Target, the RPABC1 subunit shared by RNA polymerases I, II and III (obscura group): MSSEMNDEAEVYKLWHIRKTLFEMSHDRGYLVTSAELDQTVEQFTELFGDKPSEQRPMRSDLTMLLSHADDPKNRMLVFFPEEPKVAVKTIKAYAHRMEGEGIHRAILVVRDCLTPPAKQSIMAMAPLYIMEQFLESELTINVTKHELVPQHVVLSDVEKKQLFRCYRLKESQMMRMLSSDPVARYYGLKPGQVVKIVRASESAGKYISYRIVC

Starting nanobody: EVQLVESGGGLVQPGGSLRLSCAASGFTISDYNIAWFRQAPGKEREGVSGIERDGSSTYYADSVKGRFTISSDNAKNTVYLQMNSLRPEDTAVYYCAREGPIQIGPLLSEGYDYWGKGTLVTVSS

A model of the two together, with the target as the first chain:
Amino acid sequence: MSSEMNDEAEVYKLWHIRKTLFEMSHDRGYLVTSAELDQTVEQFTELFGDKPSEQRPMRSDLTMLLSHADDPKNRMLVFFPEEPKVAVKTIKAYAHRMEGEGIHRAILVVRDCLTPPAKQSIMAMAPLYIMEQFLESELTINVTKHELVPQHVVLSDVEKKQLFRCYRLKESQMMRMLSSDPVARYYGLKPGQVVKIVRASESAGKYISYRIVC
Amino acid sequence: EVQLVESGGGLVQPGGSLRLSCAASGFTISDYNIAWFRQAPGKEREGVSGIERDGSSTYYADSVKGRFTISSDNAKNTVYLQMNSLRPEDTAVYYCAREGPIQIGPLLSEGYDYWGKGTLVTVSS
């Protein structure tokens, strides 16, 4: 295959990944503009280039910085490491940047994997600094928009308290959802958060259930 | 017509075992959450054990954990409750139930719309 065909496919993939990350960030409560959510691949190439093989863009050019709508000081970085196997040196460089900017949460868009020392470094920084990891393949499609994935609605703390009071619930009485569940990862959910799941019935109504993240 | 038919109840000595069966018709058990409830004389109906559709997770009341096991056989469209180390306080009518349209917790009766007629379990020396 020519480098021109490889570049076209790579541009399309990077555009999709960034689009998913903007949707994910918006769904998590971060400020994302309509222009960012609706960016076309043509607009993407105008900003970043169409020759990734010639470092237009460099992956570092794709870095995202987002502020939470509820608290502008609550910010998140999204990093695109260049190397397919992310080494501890790269993690430490990102952590240094996060510390210098007062940012405590980041997402890493990983091409292949992390080295064991890189994984250990990330775990050692928690909970003060959180670095979530997603493979590129996980981000080319927004999991919440998959036809087999029902609608998930994350409850606020107030909504959770209201649910528990209304039904006189204990957390032990809830259905469970693993924090490793793709939807739990999409929303960045912590243990103890509650999700309302709405699925279409085969008959004509809706089936509603609730799960607590564990 | 959705039906749930419990069987396997009876009289057993303390420390004994029973296996209850819930034969379902009119629907496929792997598409719905199914649970066992029990009601002792003069007491409210309580959740005992539940199994999620597709068999992915099981749930148990604290009073029965480690003694009871819920399972399913999709080929027979049947859910089972294996009850070991039975105690006199396990004496009750046991009901099988299928989830309704709103389910808050797997062992809360409000989330279940279709019920069997029950099978009596008596644990007595």

The target site comprised strand residues R176, R199 and K206 to R211, helix residues L163 and Y167, and loop residues L169, Q173 to M175 and S201. Numbering is sequential along each chain rather than by an antibody scheme, and all positions cited up to 125 are the binder's, higher ones the target's. All structures and binding effects came from computation, not experiment. Each trial mutated the best design so far, called the baseline.

## Trial 1: I102H

In the binder's CDR3 loop, I102 only grazed target I208. With histidine there, the design ranked better and became the baseline. H102 rested against I208, and this closer fit may have outweighed the loss of a backbone hydrogen bond between binder Q103 and target Y210.

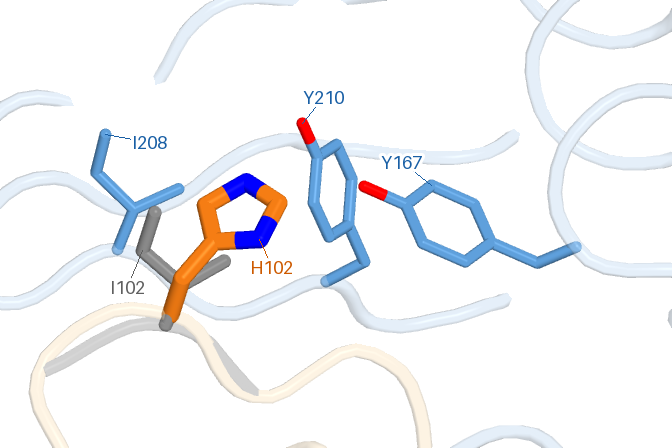
I102H, with the old side chain gray, the new one orange, and target Y167, I208 and Y210 blue. In every panel, a dashed line is a polar contact in that particular model; some don't hold up in repeat predictions, and the text doesn't count them.

## Trial 2: R53A, G105L

R53 in CDR2 lay against the similarly charged target R199, and G105 in CDR3 brushed Q173. Computed binding fell sharply. No reliable pose emerged, so contacts could not explain the drop, although leucine may have been too bulky for the glycine's place.

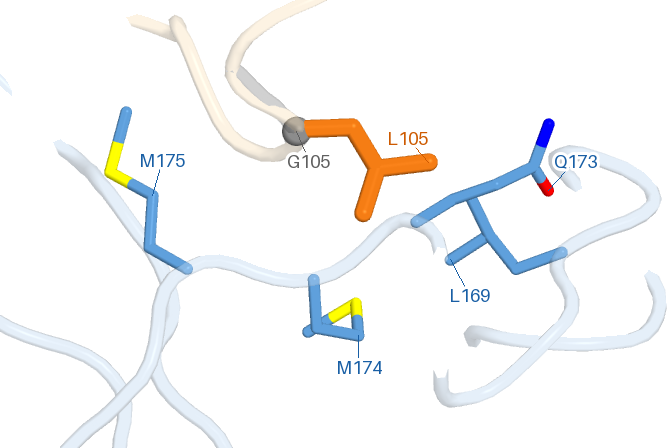
G105L laid onto the baseline pose, near target L169, Q173, M174 and M175.

## Trial 3: N33F, Q103L

N33 in CDR1 scarcely reached target M175, while Q103 in CDR3 lay against it. The pair was predicted to strengthen binding and was kept. Both new side chains contacted M175, probably giving the methionine a more hydrophobic surround. L103 retained the backbone bond to I208, and binder H102 gained packing and a hydrogen bond with Y210.

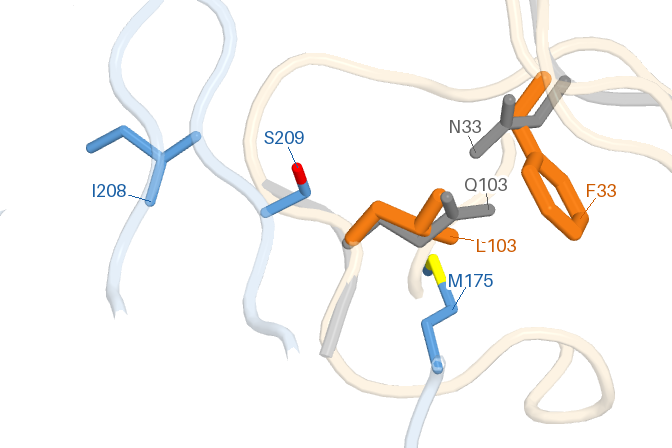
Q103L and N33F with target M175, I208 and S209.

## Trial 4: S57D, I104V, L107F

S57 in CDR2 and L107 in CDR3 had no stable target contact, whereas I104 sat against Y167, L169 and Y210. Computed binding went up, and all three mutations joined the baseline. D57 formed a salt bridge with target R176, V104 met L163, Y167 and Y210, and binder L108 settled onto Y167 and L169. F107 remained without a stable contact. Either the charge pairing or the repacking could explain the gain.

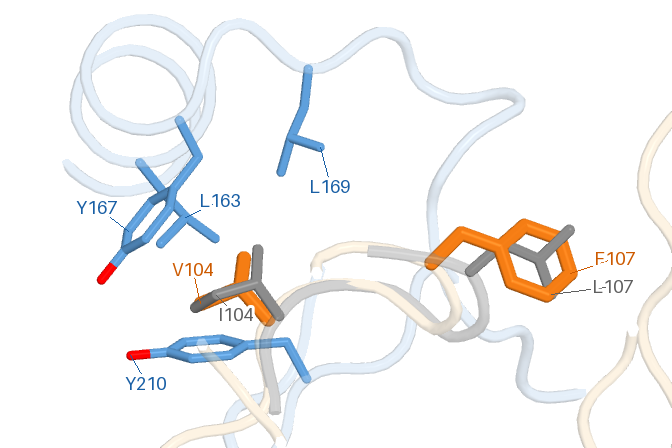
I104V and L107F with target L163, Y167, L169 and Y210.

## Trial 5: E52F

E52 in CDR2 formed a salt bridge with target R211. The phenylalanine variant ranked worse. F52 leaned on R199, which binder R53 no longer touched, while D57 switched from R176 to R211 and Y59 hydrogen-bonded to R211. An acid probably suited this arginine-rich patch better than an uncharged ring.

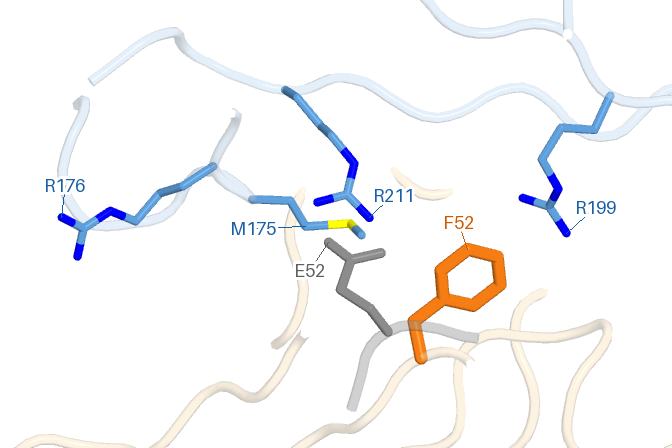
E52F with target M175, R176, R199 and R211.

## Trial 6: F33L, T58V, Y59R

F33 contacted target M175. In CDR2, T58 and Y59 hydrogen-bonded to R176, and Y59 also covered M175 and R176. Together the mutations were predicted to impair binding severely. L33 still met M175, but V58 hardly reached R176. R59 kept the packing and bonded to the S172 backbone, yet placed positive charge beside R176. Repulsion may have contributed, as may lost hydrogen bonds, including that from binder H102 to Y167.

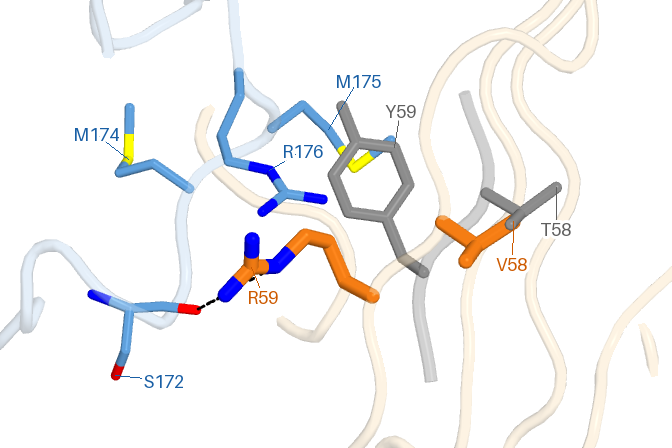
Y59R and T58V with target S172, M174, M175 and R176.

## Trial 7: Y32Q

Y32 in CDR1 rested on target Y207. Glutamine left computed binding essentially unchanged and was not adopted. Q32 kept that contact and added a hydrogen bond to R199, suggesting that a ring was not essential here.

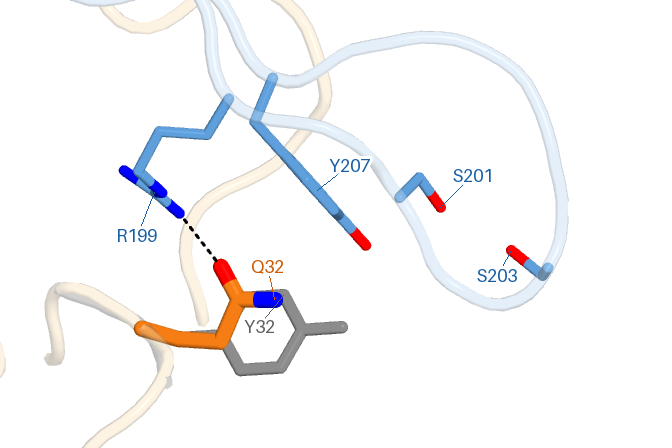
Y32Q with target R199, S201, S203 and Y207.

## Trial 8: Y59D

Y59 lay across target M175 and R176 and bonded to the R176 backbone. The aspartate variant was expected to be a weaker binder. D59 gained a salt bridge with R176, which apparently did not repay the loss of the tyrosine's packing and hydrogen bond.

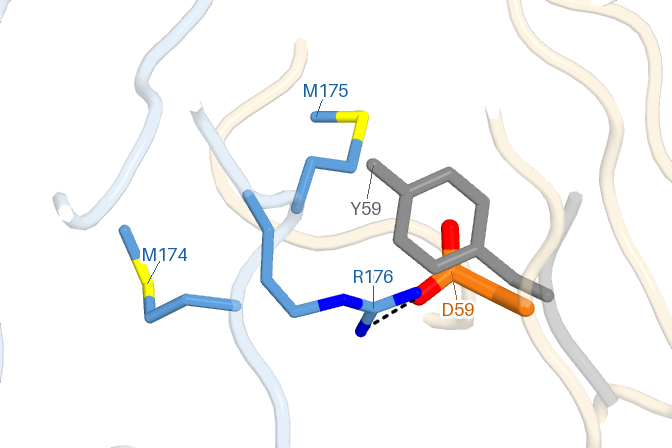
Y59D with target M174, M175 and R176.

## Trial 9: F33N, D57N, H102I

In the baseline, F33 touched target M175, D57 paired with R176, and H102 engaged Y167, I208 and Y210. Computed binding went down. N33 and I102 made only glancing contacts, and N57 traded the salt bridge for a hydrogen bond to the R176 backbone. Any of these losses could have contributed.

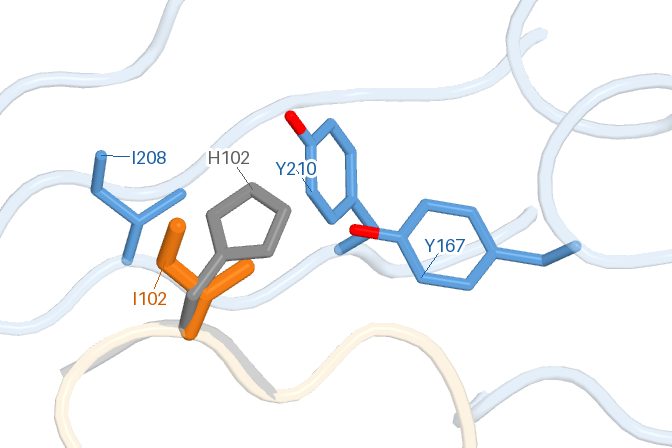
H102I with target Y167, I208 and Y210.

## Trial 10: P101W, P106G

In CDR3, P101 bonded backbone to backbone with target I208, and P106 sat on M174 and M175. This variant ranked far worse and could not be placed with confidence. Replacing both rigid prolines may have disrupted the loop's shape, though no contacts were available to support this.

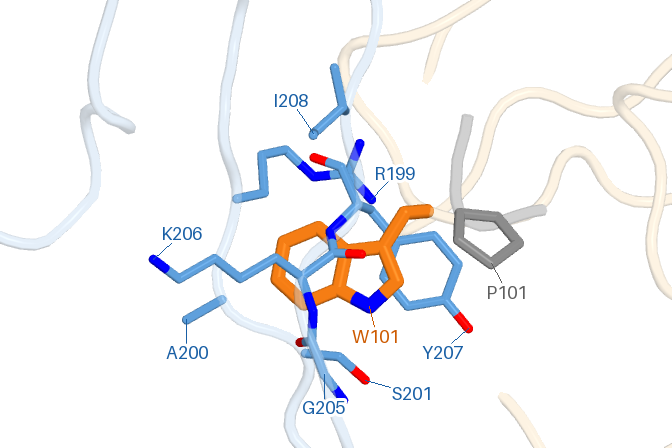
P101W laid onto the baseline pose, near target R199, S201, K206, Y207 and I208.

## Trial 11: G100D, G105M

These CDR3 glycines made only faint contact, G100 with target Y207 and G105 with Q173 and M175. Replacing them was predicted to weaken binding greatly. No dependable pose was found, but one or both positions may have lacked room or needed glycine's backbone freedom.

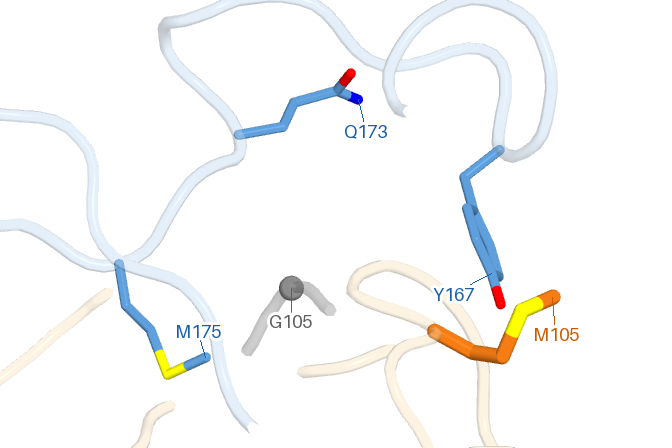
G105M laid onto the baseline pose, near target Y167, Q173 and M175.

## Trial 12: H102I, L103N, V104I

H102 hydrogen-bonded to target Y167 and Y210, L103 contacted M175, and V104 met L163, Y167 and Y210. The combination ranked worse. I102 lost the hydrogen bonds, N103 set a polar group against M175 while adding a backbone bond to Y210, and I104 exchanged L163 for L169 and M174. Binder E99 also lost its salt bridge with R199, so the cost may have been spread across the interface.

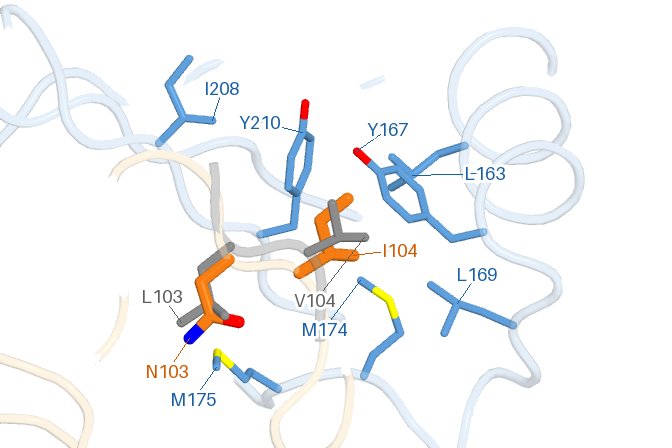
V104I and L103N with target L163, Y167, L169, M174, M175, I208 and Y210.

## Trial 13: F33N

F33 pressed against target M175. Restoring asparagine alone lowered computed binding. N33 hardly reached the methionine, and binder H102 lost its packing with Y210, suggesting that the phenylalanine contributed in its own right.

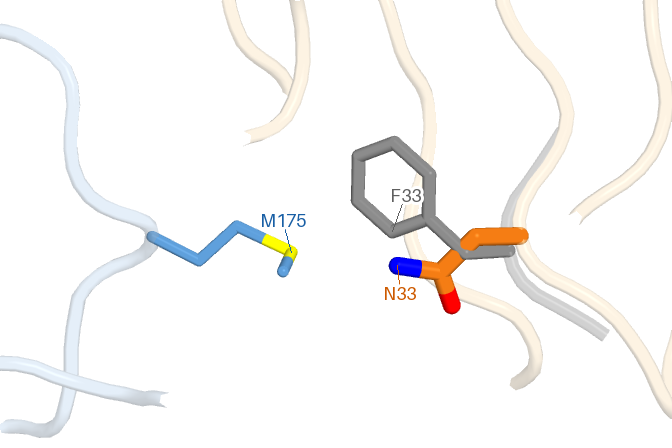
F33N with target M175.

## Trial 14: Y32H, H102I, G105A

Y32 lay on target Y207, H102 engaged Y167, I208 and Y210, and G105 skimmed Q173 and M175. The variant ranked level with the baseline, which was retained. H32 kept the Y207 contact, I102 touched the target only lightly, and A105 reached L169. The alanine's contact may have offset a loss at position 102, but it was not tested alone.

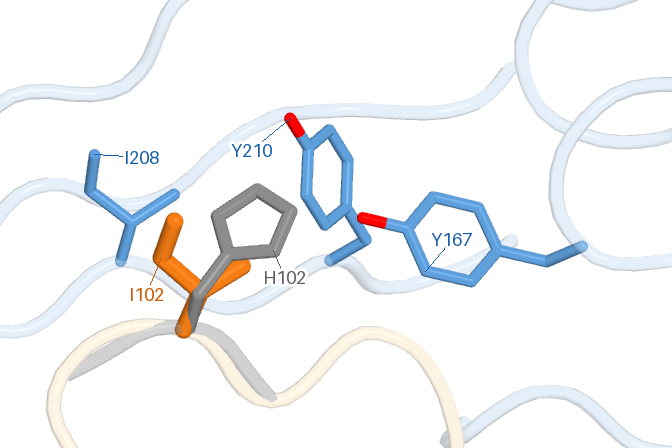
H102I with target Y167, I208 and Y210.

## Trial 15: H102L

H102 contacted target I208 and hydrogen-bonded to Y167 and Y210. With leucine, computed binding stayed about the same, and the baseline stood. L102 nestled against I208 only. Firm contact there, which isoleucine never made, may have mattered more than the hydrogen bonds.

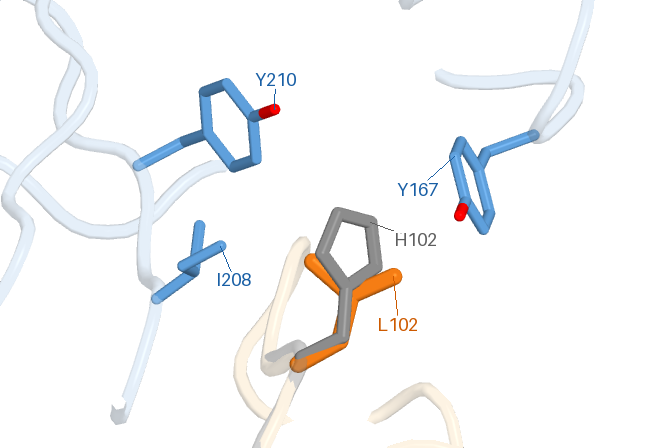
H102L with target Y167, I208 and Y210.

## Final design and target preferences

The best design came from trial 4, carried N33F, S57D, I102H, Q103L, I104V and L107F, and ranked far better than the start.

Final sequence: EVQLVESGGGLVQPGGSLRLSCAASGFTISDYFIAWFRQAPGKEREGVSGIERDGSDTYYADSVKGRFTISSDNAKNTVYLQMNSLRPEDTAVYYCAREGPHLVGPFLSEGYDYWGKGTLVTVSS

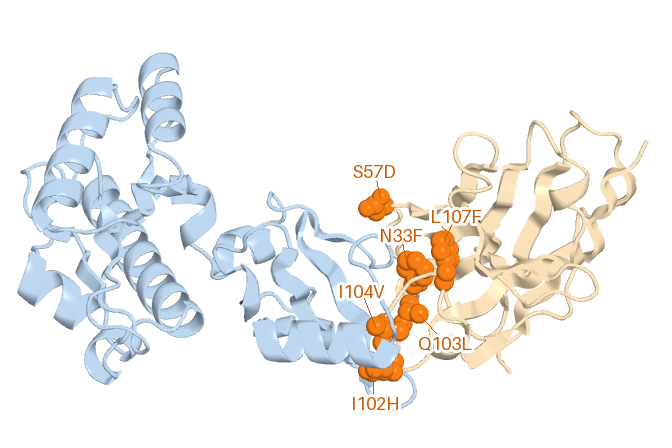
The final complex, with the target pale blue, the binder pale orange and the mutated side chains as orange spheres.

The predictions favored a CDR3 that paired its backbone with target I208 and covered the neighboring hydrophobic surface. This meant histidine or leucine at binder position 102 against I208, with nonpolar V104 and L108 around Y167. Target M175 was best enclosed by aromatic F33 and Y59 together with L103 and P106. Acidic E52, D57 and E99 matched target R211, R176 and R199, respectively, while position 32 tolerated different side chains against Y207.

The predictions disfavored swapping the acid at 52 for a ring, asparagine at 33, and charged replacements for Y59. They also argued for keeping the CDR3 prolines and small residues at 100 and 105, although those positions were only ever changed alongside others.